The target was a DUF2344 domain-containing protein from Caldisericum exile, and the binder was a helical minibinder of 63 residues.

Target sequence: MRIRVNFERPYAIFYLGHLDMKTVIERGLRRTGLPLKFTEGFNKRVQLELGFPLSVGMVGEDEYFDFFLREEVDLDKIFKKLTEAFSNLLVIKRIKPLPYSARSITSFEAIFTNIVVGHLLKDVAQTDIENALSLISEKQEIIVERDGKKKDVRKFIDKLEVYNFTNPHFEILLTTLYLREGSIKMNEFESILSSLVPIEFEYVVRKNTLVIDKGRLVSPFDLNF

Starting binder sequence: MFEKMTAEELKEALLDYQRFMYEFPEDTTEEDRREGFQAARYLRKKSPKVKREAIDEFLEEVQ

This is the structural model for those sequences.
Amino acid sequence: MRIRVNFERPYAIFYLGHLDMKTVIERGLRRTGLPLKFTEGFNKRVQLELGFPLSVGMVGEDEYFDFFLREEVDLDKIFKKLTEAFSNLLVIKRIKPLPYSARSITSFEAIFTNIVVGHLLKDVAQTDIENALSLISEKQEIIVERDGKKKDVRKFIDKLEVYNFTNPHFEILLTTLYLREGSIKMNEFESILSSLVPIEFEYVVRKNTLVIDKGRLVSPFDLNF
Amino acid sequence: MFEKMTAEELKEALLDYQRFMYEFPEDTTEEDRREGFQAARYLRKKSPKVKREAIDEFLEEVQ
Repeated sequence: MRIRVNFERPYAIFYLGHLDMKTVIERGLRRTGLPLKFTEGFNKRVQLELGFPLSVGMVGEDEYFDFFLREEVDLDKIFKKLTEAFSNLLVIKRIKPLPYSARSITSFEAIFTNIVVGHLLKDVAQTDIENALSLISEKQEIIVERDGKKKDVRKFIDKLEVYNFTNPHFEILLTTLYLREGSIKMNEFESILSSLVPIEFEYVVRKNTLVIDKGRLVSPFDLNF
Repeated sequence: MFEKMTAEELKEALLDYQRFMYEFPEDTTEEDRREGFQAARYLRKKSPKVKREAIDEFLEEVQ
């Protein structure tokens, strides 16, 4: 039995990296007492399919992972066990069964809707931020250095606008693309914006996750297999 | 404020924010979120090892 879980990563653990998230999920699943399926081989681990990674400093409101059971279990029992085991560590929103052969979530190209929360380092106007975002949007290419290599990240930035502003605090709506060619990292976007206006990021909230399936945008939870 | 703190002071601050946000998520304010993230950011710069200790200590408490 394969189960897709839709969950939120709350503020208490937004400091965790991807490997820490795998451990949190694995340990939480073991606490459920459900008949978990393990990987084959010498070092047996809980069989998992993790969704798109969250960076350190990101809250996630629409996150996913799949896990596997050795036998059929009532969905209401599974949901109850998950919510009891994860408590306030991960907020379990909903679950659904999938075919065992379903594609992994990360095999899809995706679009993320993010809210970037930050503050001004100097007293500048909201229009200075808006002008900086317009300059970014107008560029044909934006070159960043990642692991000693230059990479154009302009194509991974879709929508970009001021969402809210209360001096010195701002919120920016940032829609990003996760493609075969790559993606943009939040620290890269911070560096790009800070080169144009004196800002510092506080944290990022991933509000929504959609995958691209046959040219359409669909939630990972609504995929047809 | 955080830039002048020692790694151990930053660890205690980070743990306090994590515990509060875990126990009382409905009482967490925007300032708590901002300060919690800044404590973690300064701690990572000052001592990644001590930040790892803080994360491991918190996870052991709640798992």

The site on the target took in loop residues Y11 to L16 and S87 to L89, a helical face from D20 to R31, and strand residues including H169, E171 and E200 to Y203. Each mutant was made from the current lead, meaning the best design so far, and compared with it. All structures and binding effects here were computed rather than measured, so experiments might disagree.

## Mutant 1: Q18M

Q18M, in the binder's first helix, decreased predicted affinity. Glutamine had rested against target Y15, and methionine did the same. A more hydrophobic side chain thus brought no new partner, and the contacts did not explain the decline.

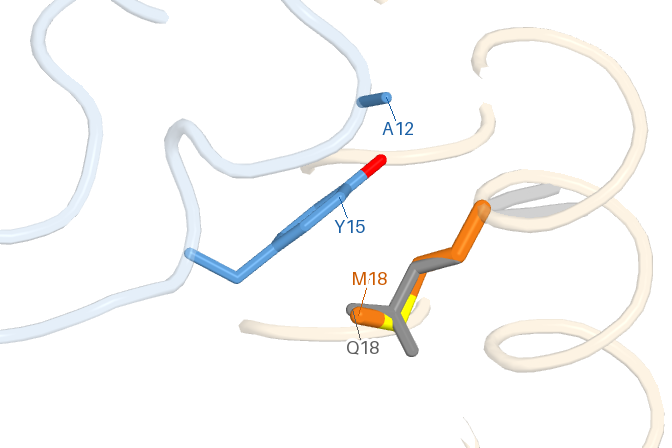
Q18M near target A12 and Y15, with the old side chain in gray, the new one in orange and target residues in blue. Throughout, dashed lines are the polar contacts of just the one model drawn; only those that persist from model to model count as bonds in the text.

## Mutant 2: L59A

L59A scored far below the starting design. From the third helix, leucine had reached target L16 and V24, whereas the mutant could not be placed reliably. Alanine was probably too short to cover this hydrophobic patch.

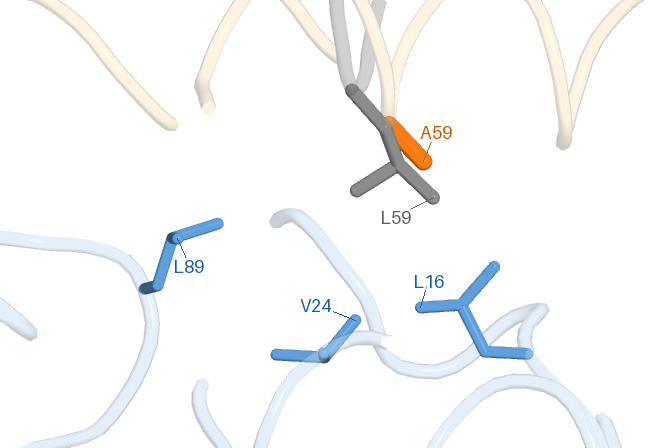
L59A with target L16, V24 and L89.

## Mutant 3: R33L

The predicted effect of R33L, in the second helix, was strongly negative. Arginine had lain against target Y11 and Y203, and with leucine the binding mode became uncertain. These tyrosines may prefer a flat, polar group to a branched aliphatic one.

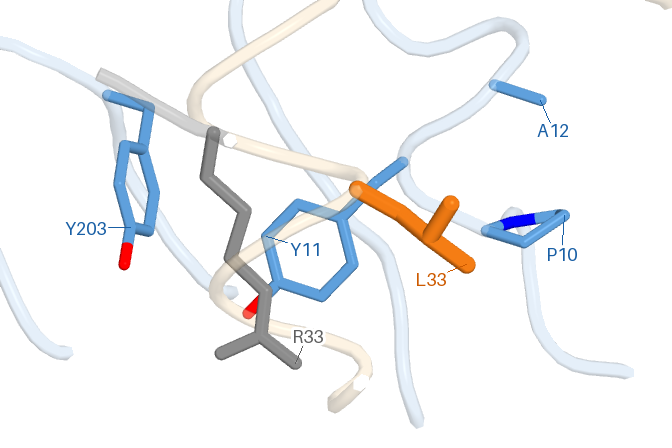
R33L, overlaid on the earlier pose, with target P10, Y11, A12 and Y203.

## Mutant 4: M21F+R33H+Q63M

With M21F+R33H+Q63M, predicted affinity increased. In the first helix, F21 kept methionine's contacts with target Y11 and A12 and added Y15. H33, flat and polar like the tip of arginine, retained target Y11 and Y203. At the binder's C-terminus, M63 stayed against target R27 and L89, reached the nonpolar V24 and made a backbone hydrogen bond to R31.

Nearby, binder F58 met target L89 and binder V62 gained a backbone hydrogen bond to target R31, although binder L59 left target L16. Better hydrophobic coverage was a plausible cause, but no edit could be credited alone. This mutant became the current lead.

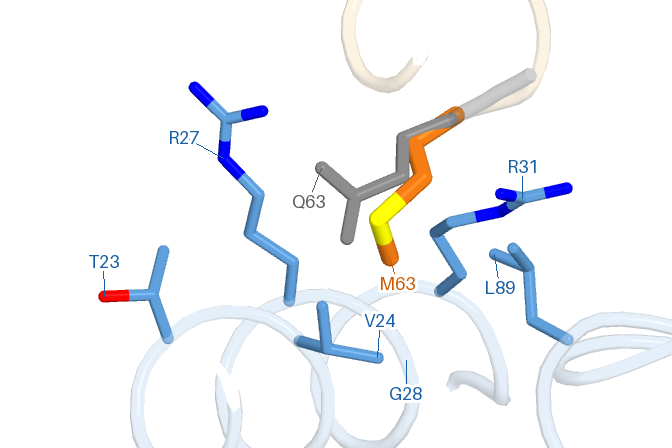
Q63M with target T23, V24, R27, G28, R31 and L89.

## Mutant 5: Y22R

Y22R decreased predicted affinity sharply. This first-helix tyrosine had hydrogen-bonded to target S87 and leaned on N88 and L89, with its backbone also bonding to N88. Arginine gave no dependable model of the complex, perhaps because a flexible, charged chain could not replace the ring against this uncharged loop.

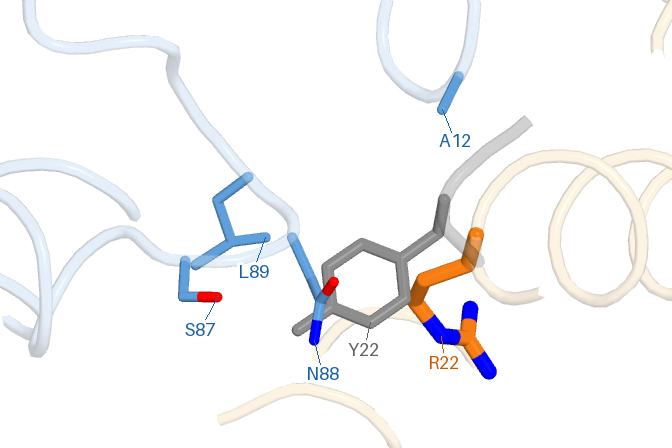
Y22R with target A12, S87, N88 and L89.

## Mutant 6: L14I+Y22V+E60L

L14I+Y22V+E60L scored far below the current lead. In the first helix, I14 still touched target Y15, but V22 kept only the backbone bond to N88, giving up the tyrosine's other contacts with that loop. In the third helix, L60 could not form glutamate's salt bridge to target R27.

Binder R41 gained a salt bridge to target E190 and binder F58 met target I13, while binder L59 lost target V24 and binder M63 lost its bond to R31. The result fitted a need for the ring at position 22, though the other edits may have contributed.

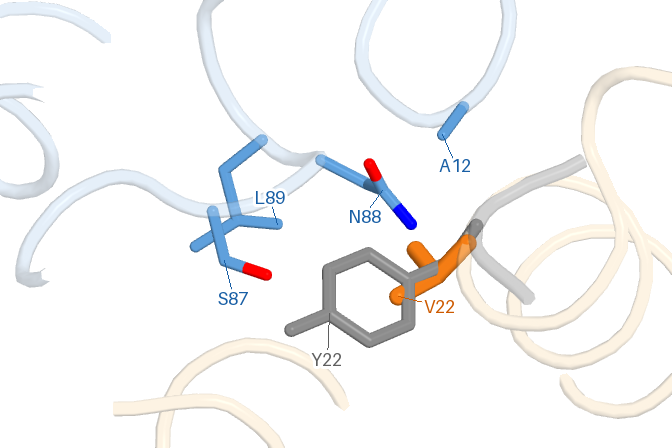
Y22V with target A12, S87, N88 and L89.

## Mutant 7: F21M+Y42V+M63Q

For F21M+Y42V+M63Q, the predicted effect was strongly negative. Returning to methionine cost position 21 its contact with target Y15, although binder Y17 now reached that ring. Returning to glutamine cost position 63 target V24 and the bond to R31, and the contacts gained earlier by binder F58 and V62 vanished too. Position 42, in the second helix, had no lasting partner on the target either way, though valine could have weakened the helix.

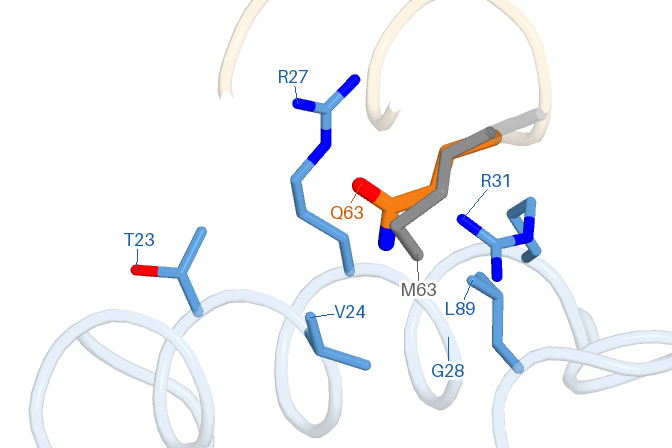
M63Q with target T23, V24, R27, G28, R31 and L89.

## Mutant 8: L14W+E30H+R52N

Predicted affinity decreased greatly with L14W+E30H+R52N. In the current lead, L14 had touched target Y15, E30 in the second helix had sat near the similarly charged target E171, and R52 in the third had formed a salt bridge with target D20. The mutant's placement was unreliable. Any relief of repulsion may have been outweighed by tryptophan's bulk or the missing positive charge.

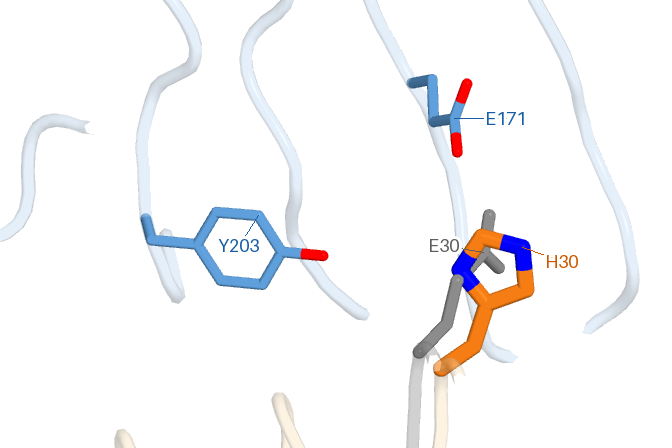
E30H, overlaid on the earlier pose, with target E171 and Y203.

## Mutant 9: Q18W+K51L+M63D

Q18W+K51L+M63D scored far below the current lead. W18 moved from target Y15 to A12, hydrogen-bonding to its backbone. In the third helix, L51 only grazed target Y15, much as lysine had. D63 formed a salt bridge with target R31 and stayed beside R27, but abandoned V24 and L89.

Binder L14 and F21 also lost target Y15 and Y11, respectively. Gains elsewhere, including a salt bridge from binder K45 to target E200, did not rescue the mutant, suggesting that new charge pairs were a poor trade for the hydrophobic contacts.

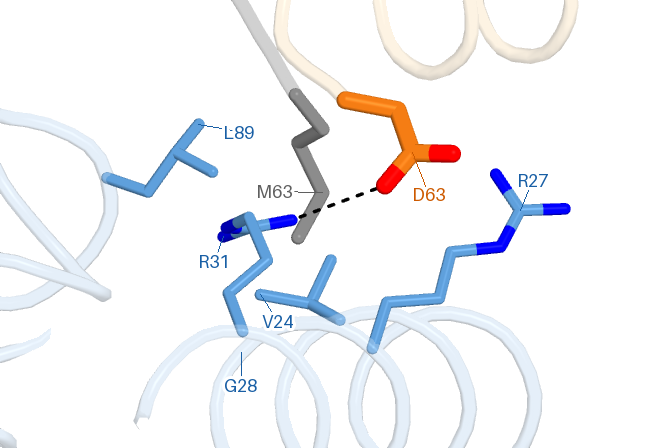
M63D with target V24, R27, G28, R31 and L89.

## Mutant 10: F21N+R41H+R52V

F21N+R41H+R52V had a large negative predicted effect. F21 had covered target Y11, A12 and Y15, and R52 had paired with target D20. R41, in the second helix, had formed a salt bridge with target E200 and a hydrogen bond to the F201 backbone. The mutant had no trustworthy pose, plausibly because it gave up an aromatic ring and positive charges together.

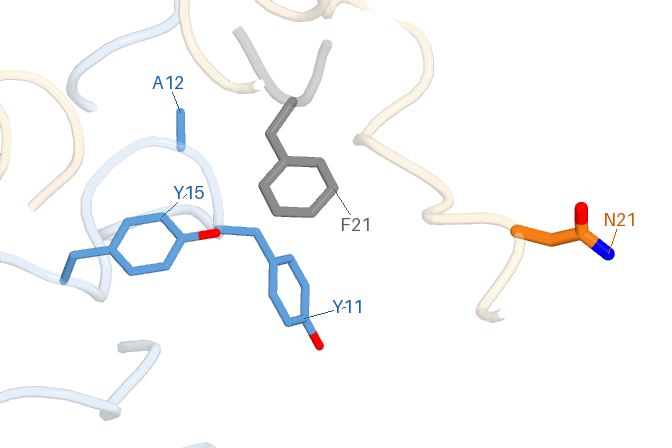
F21N, overlaid on the earlier pose, with target Y11, A12 and Y15.

## Mutant 11: F21M+A40G+R41K

F21M+A40G+R41K decreased predicted affinity. M21 again fell short of target Y15, and glycine at position 40, in the second helix, lost alanine's contact with the same ring. K41 preserved the salt bridge to target E200 but not the bond to F201, and binder F58 left target L89. Thinner coverage of Y15 was one possible cause.

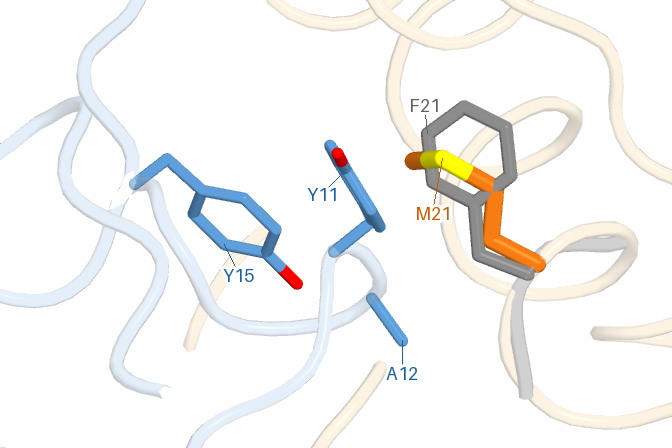
F21M with target Y11, A12 and Y15.

## Mutant 12: L14I+Y17F+Q38S

L14I+Y17F+Q38S scored far below the current lead. In the first helix, L14 had rested against target Y15 and Y17 had only brushed it. In the second, Q38 had skimmed target H119, E200 and E202. The mutant could not be positioned with confidence, a larger change than these modest contacts explained.

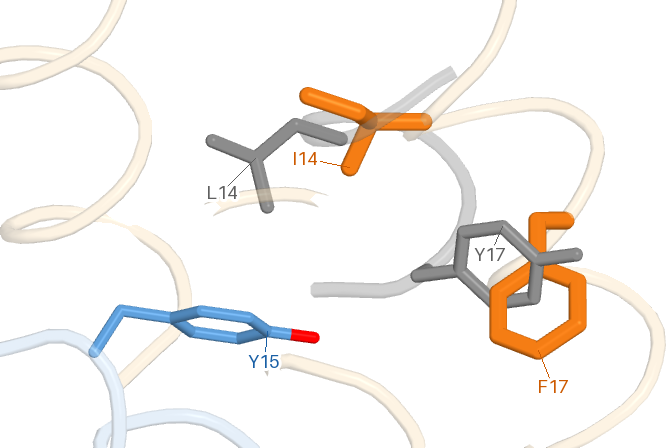
Y17F and L14I, overlaid on the earlier pose, with target Y15.

## Mutant 13: K51F

K51F increased predicted affinity. Lysine had made only glancing contact with target Y15 and V56, whereas phenylalanine settled against Y15. Binder I55 also reached that ring and binder Q18 hydrogen-bonded to it. Binder R41 added a salt bridge to target E190, while binder F58 lost target L89.

This edit stood alone, so the gain belonged to it. An aromatic ring probably enclosed Y15 better than lysine, or the leucine tried earlier. K51F was carried into the current lead.

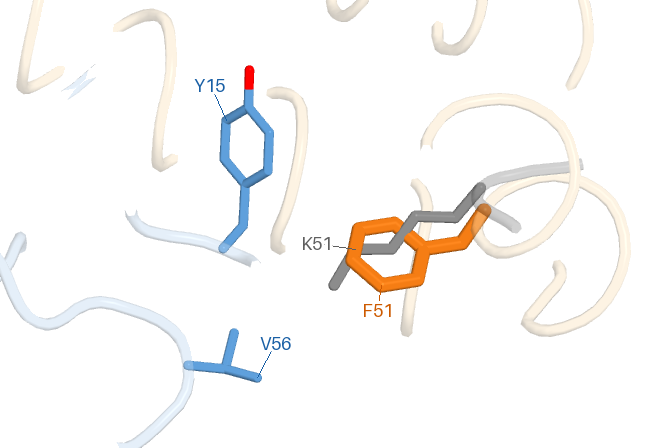
K51F with target Y15 and V56.

## Mutant 14: G36A+A40G+R41K

The predicted effect of G36A+A40G+R41K, all in the second helix, was strongly positive. A36 lightly touched target F14 and Y15, where glycine had made no persistent contact, and position 40 remained at the edge of Y15. K41 kept the salt bridge to target E200, gave up E190 and F201, and made a backbone hydrogen bond to Y15.

Binder F37 and R44 now lay against target Y15, with F37 adding another backbone hydrogen bond. Binder Q18 left that ring, and binder R34 lost its salt bridge to target E202. Removing the methyl group at position 40 may have let Y15 nestle into the helix. Yet A40G+R41K had also appeared in mutant 11, so any benefit seemed to depend on context, such as A36, F21 or F51. All three edits joined the current lead.

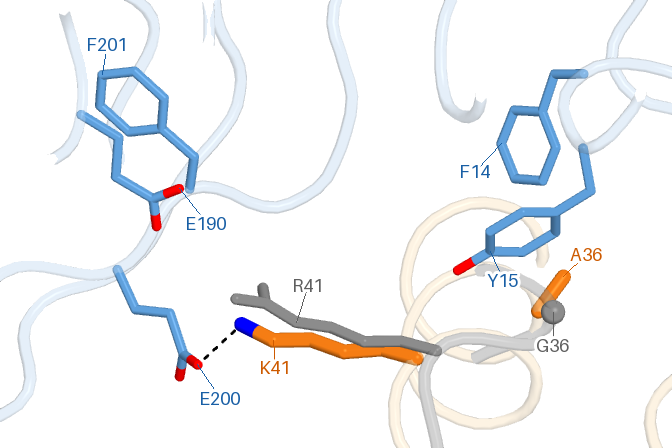
R41K and G36A with target F14, Y15, E190, E200 and F201.

## Mutant 15: A36S

A36S brought a large decrease in predicted affinity. Serine grazed target F14 and Y15 just as alanine had, but binder R44 lost Y15, while binder Q18 gained a hydrogen bond to the backbone of target A12. A hydroxyl may have been unwelcome beside these rings, or less favorable for the helix, though the contacts hardly explained the size of the drop.

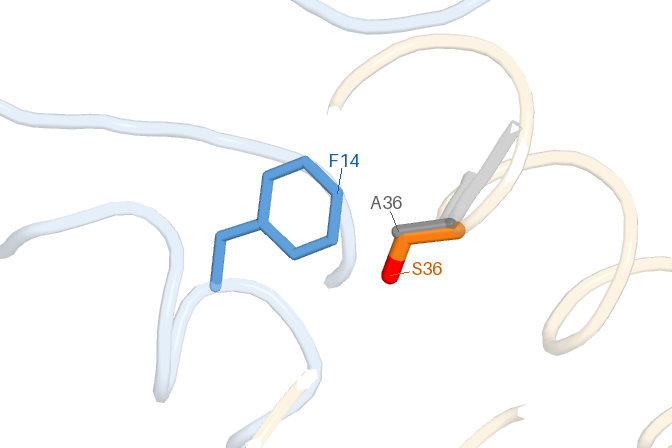
A36S with target F14.

## Mutant 16: F21I+K41T+I55L

F21I+K41T+I55L scored far below the current lead. F21 had contacted target Y11 and A12, K41 had engaged Y15 and E200, and I55 in the third helix had lain across Y15 and L16. No reliable binding mode emerged for the mutant. Threonine could not supply a salt bridge, and the other edits reshaped hydrophobic surfaces, so the cause remained open.

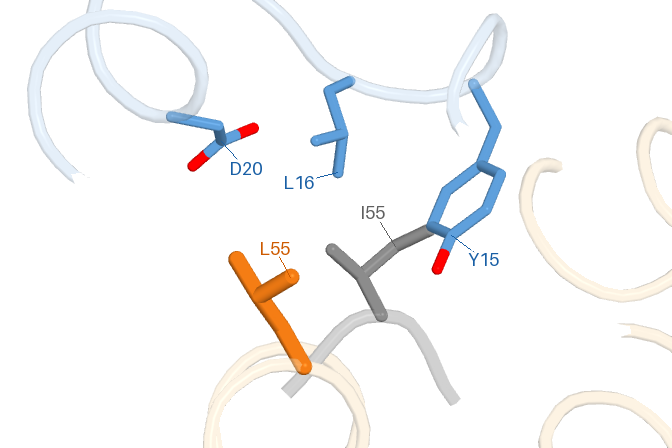
I55L, overlaid on the earlier pose, with target Y15, L16 and D20.

## Mutant 17: E30D+G40A+R44H

E30D+G40A+R44H had a strongly negative predicted effect. D30 left a negative charge near target E171. A40 pressed against target Y15, but H44, further along the second helix, lost arginine's contact with it. Although binder Q18 returned to Y15, binder F37 came away from it, and the backbone bonds from F37 and K41 disappeared. The restored methyl group may have crowded the tyrosine, though R44H could also have been responsible.

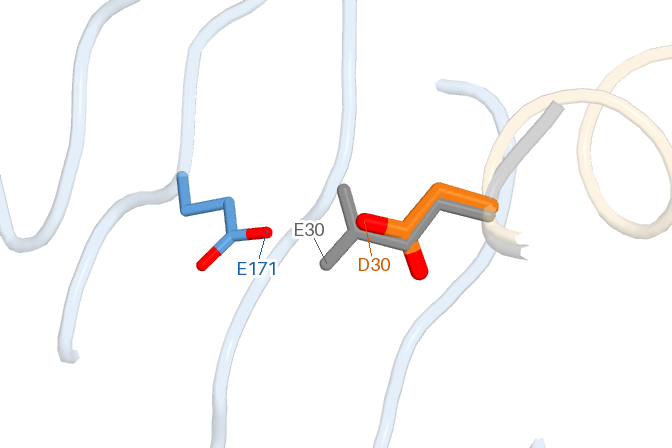
E30D with target E171.

## What the predictions favored

Mutant 14 was the best design overall. It carried M21F+R33H+G36A+A40G+R41K+K51F+Q63M, had a confidently modelled interface and scored far above the start.

Final binder sequence: MFEKMTAEELKEALLDYQRFFYEFPEDTTEEDHREAFQAGKYLRKKSPKVFREAIDEFLEEVM

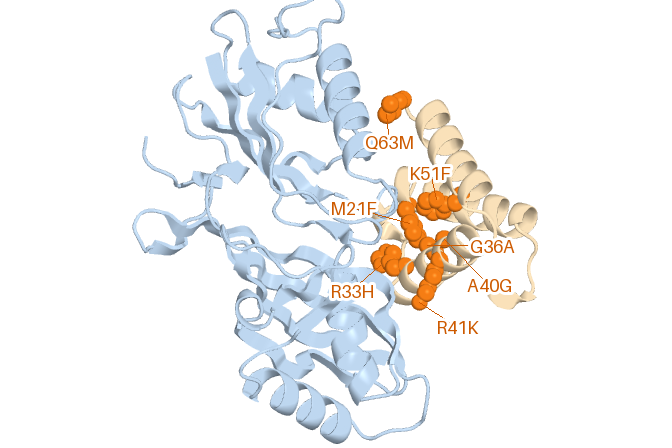
The whole final complex, with the target in pale blue, the binder in pale orange and side chains that differ from the start as orange spheres.

Above all, the predictions favored enclosing target Y15, using binder L14, F37, R44, F51 and I55, with backbone hydrogen bonds from F37 and K41. Beside it, alanine at binder position 36 and glycine at 40 did well in combination.

Around that center, they favored aromatic binder residues at 21, against target Y11 and A12, and at 22, against N88 and L89. A flat, polar side chain at 33 suited target Y11 and Y203. Sizeable hydrophobic residues at 59 and 63 covered target L16, V24 and L89. The best design also paired binder K41, R52 and E60 with target E200, D20 and R27, respectively, though these charges were never tested alone.

The clearest binder edits to avoid were methionine at 18, arginine at 22, leucine at 33, serine at 36 and alanine at 59. Evidence from combined edits also argued against removing the ring at 21, dropping the positive charges at 41 and 52, or trading hydrophobic contact at 63 for a salt bridge.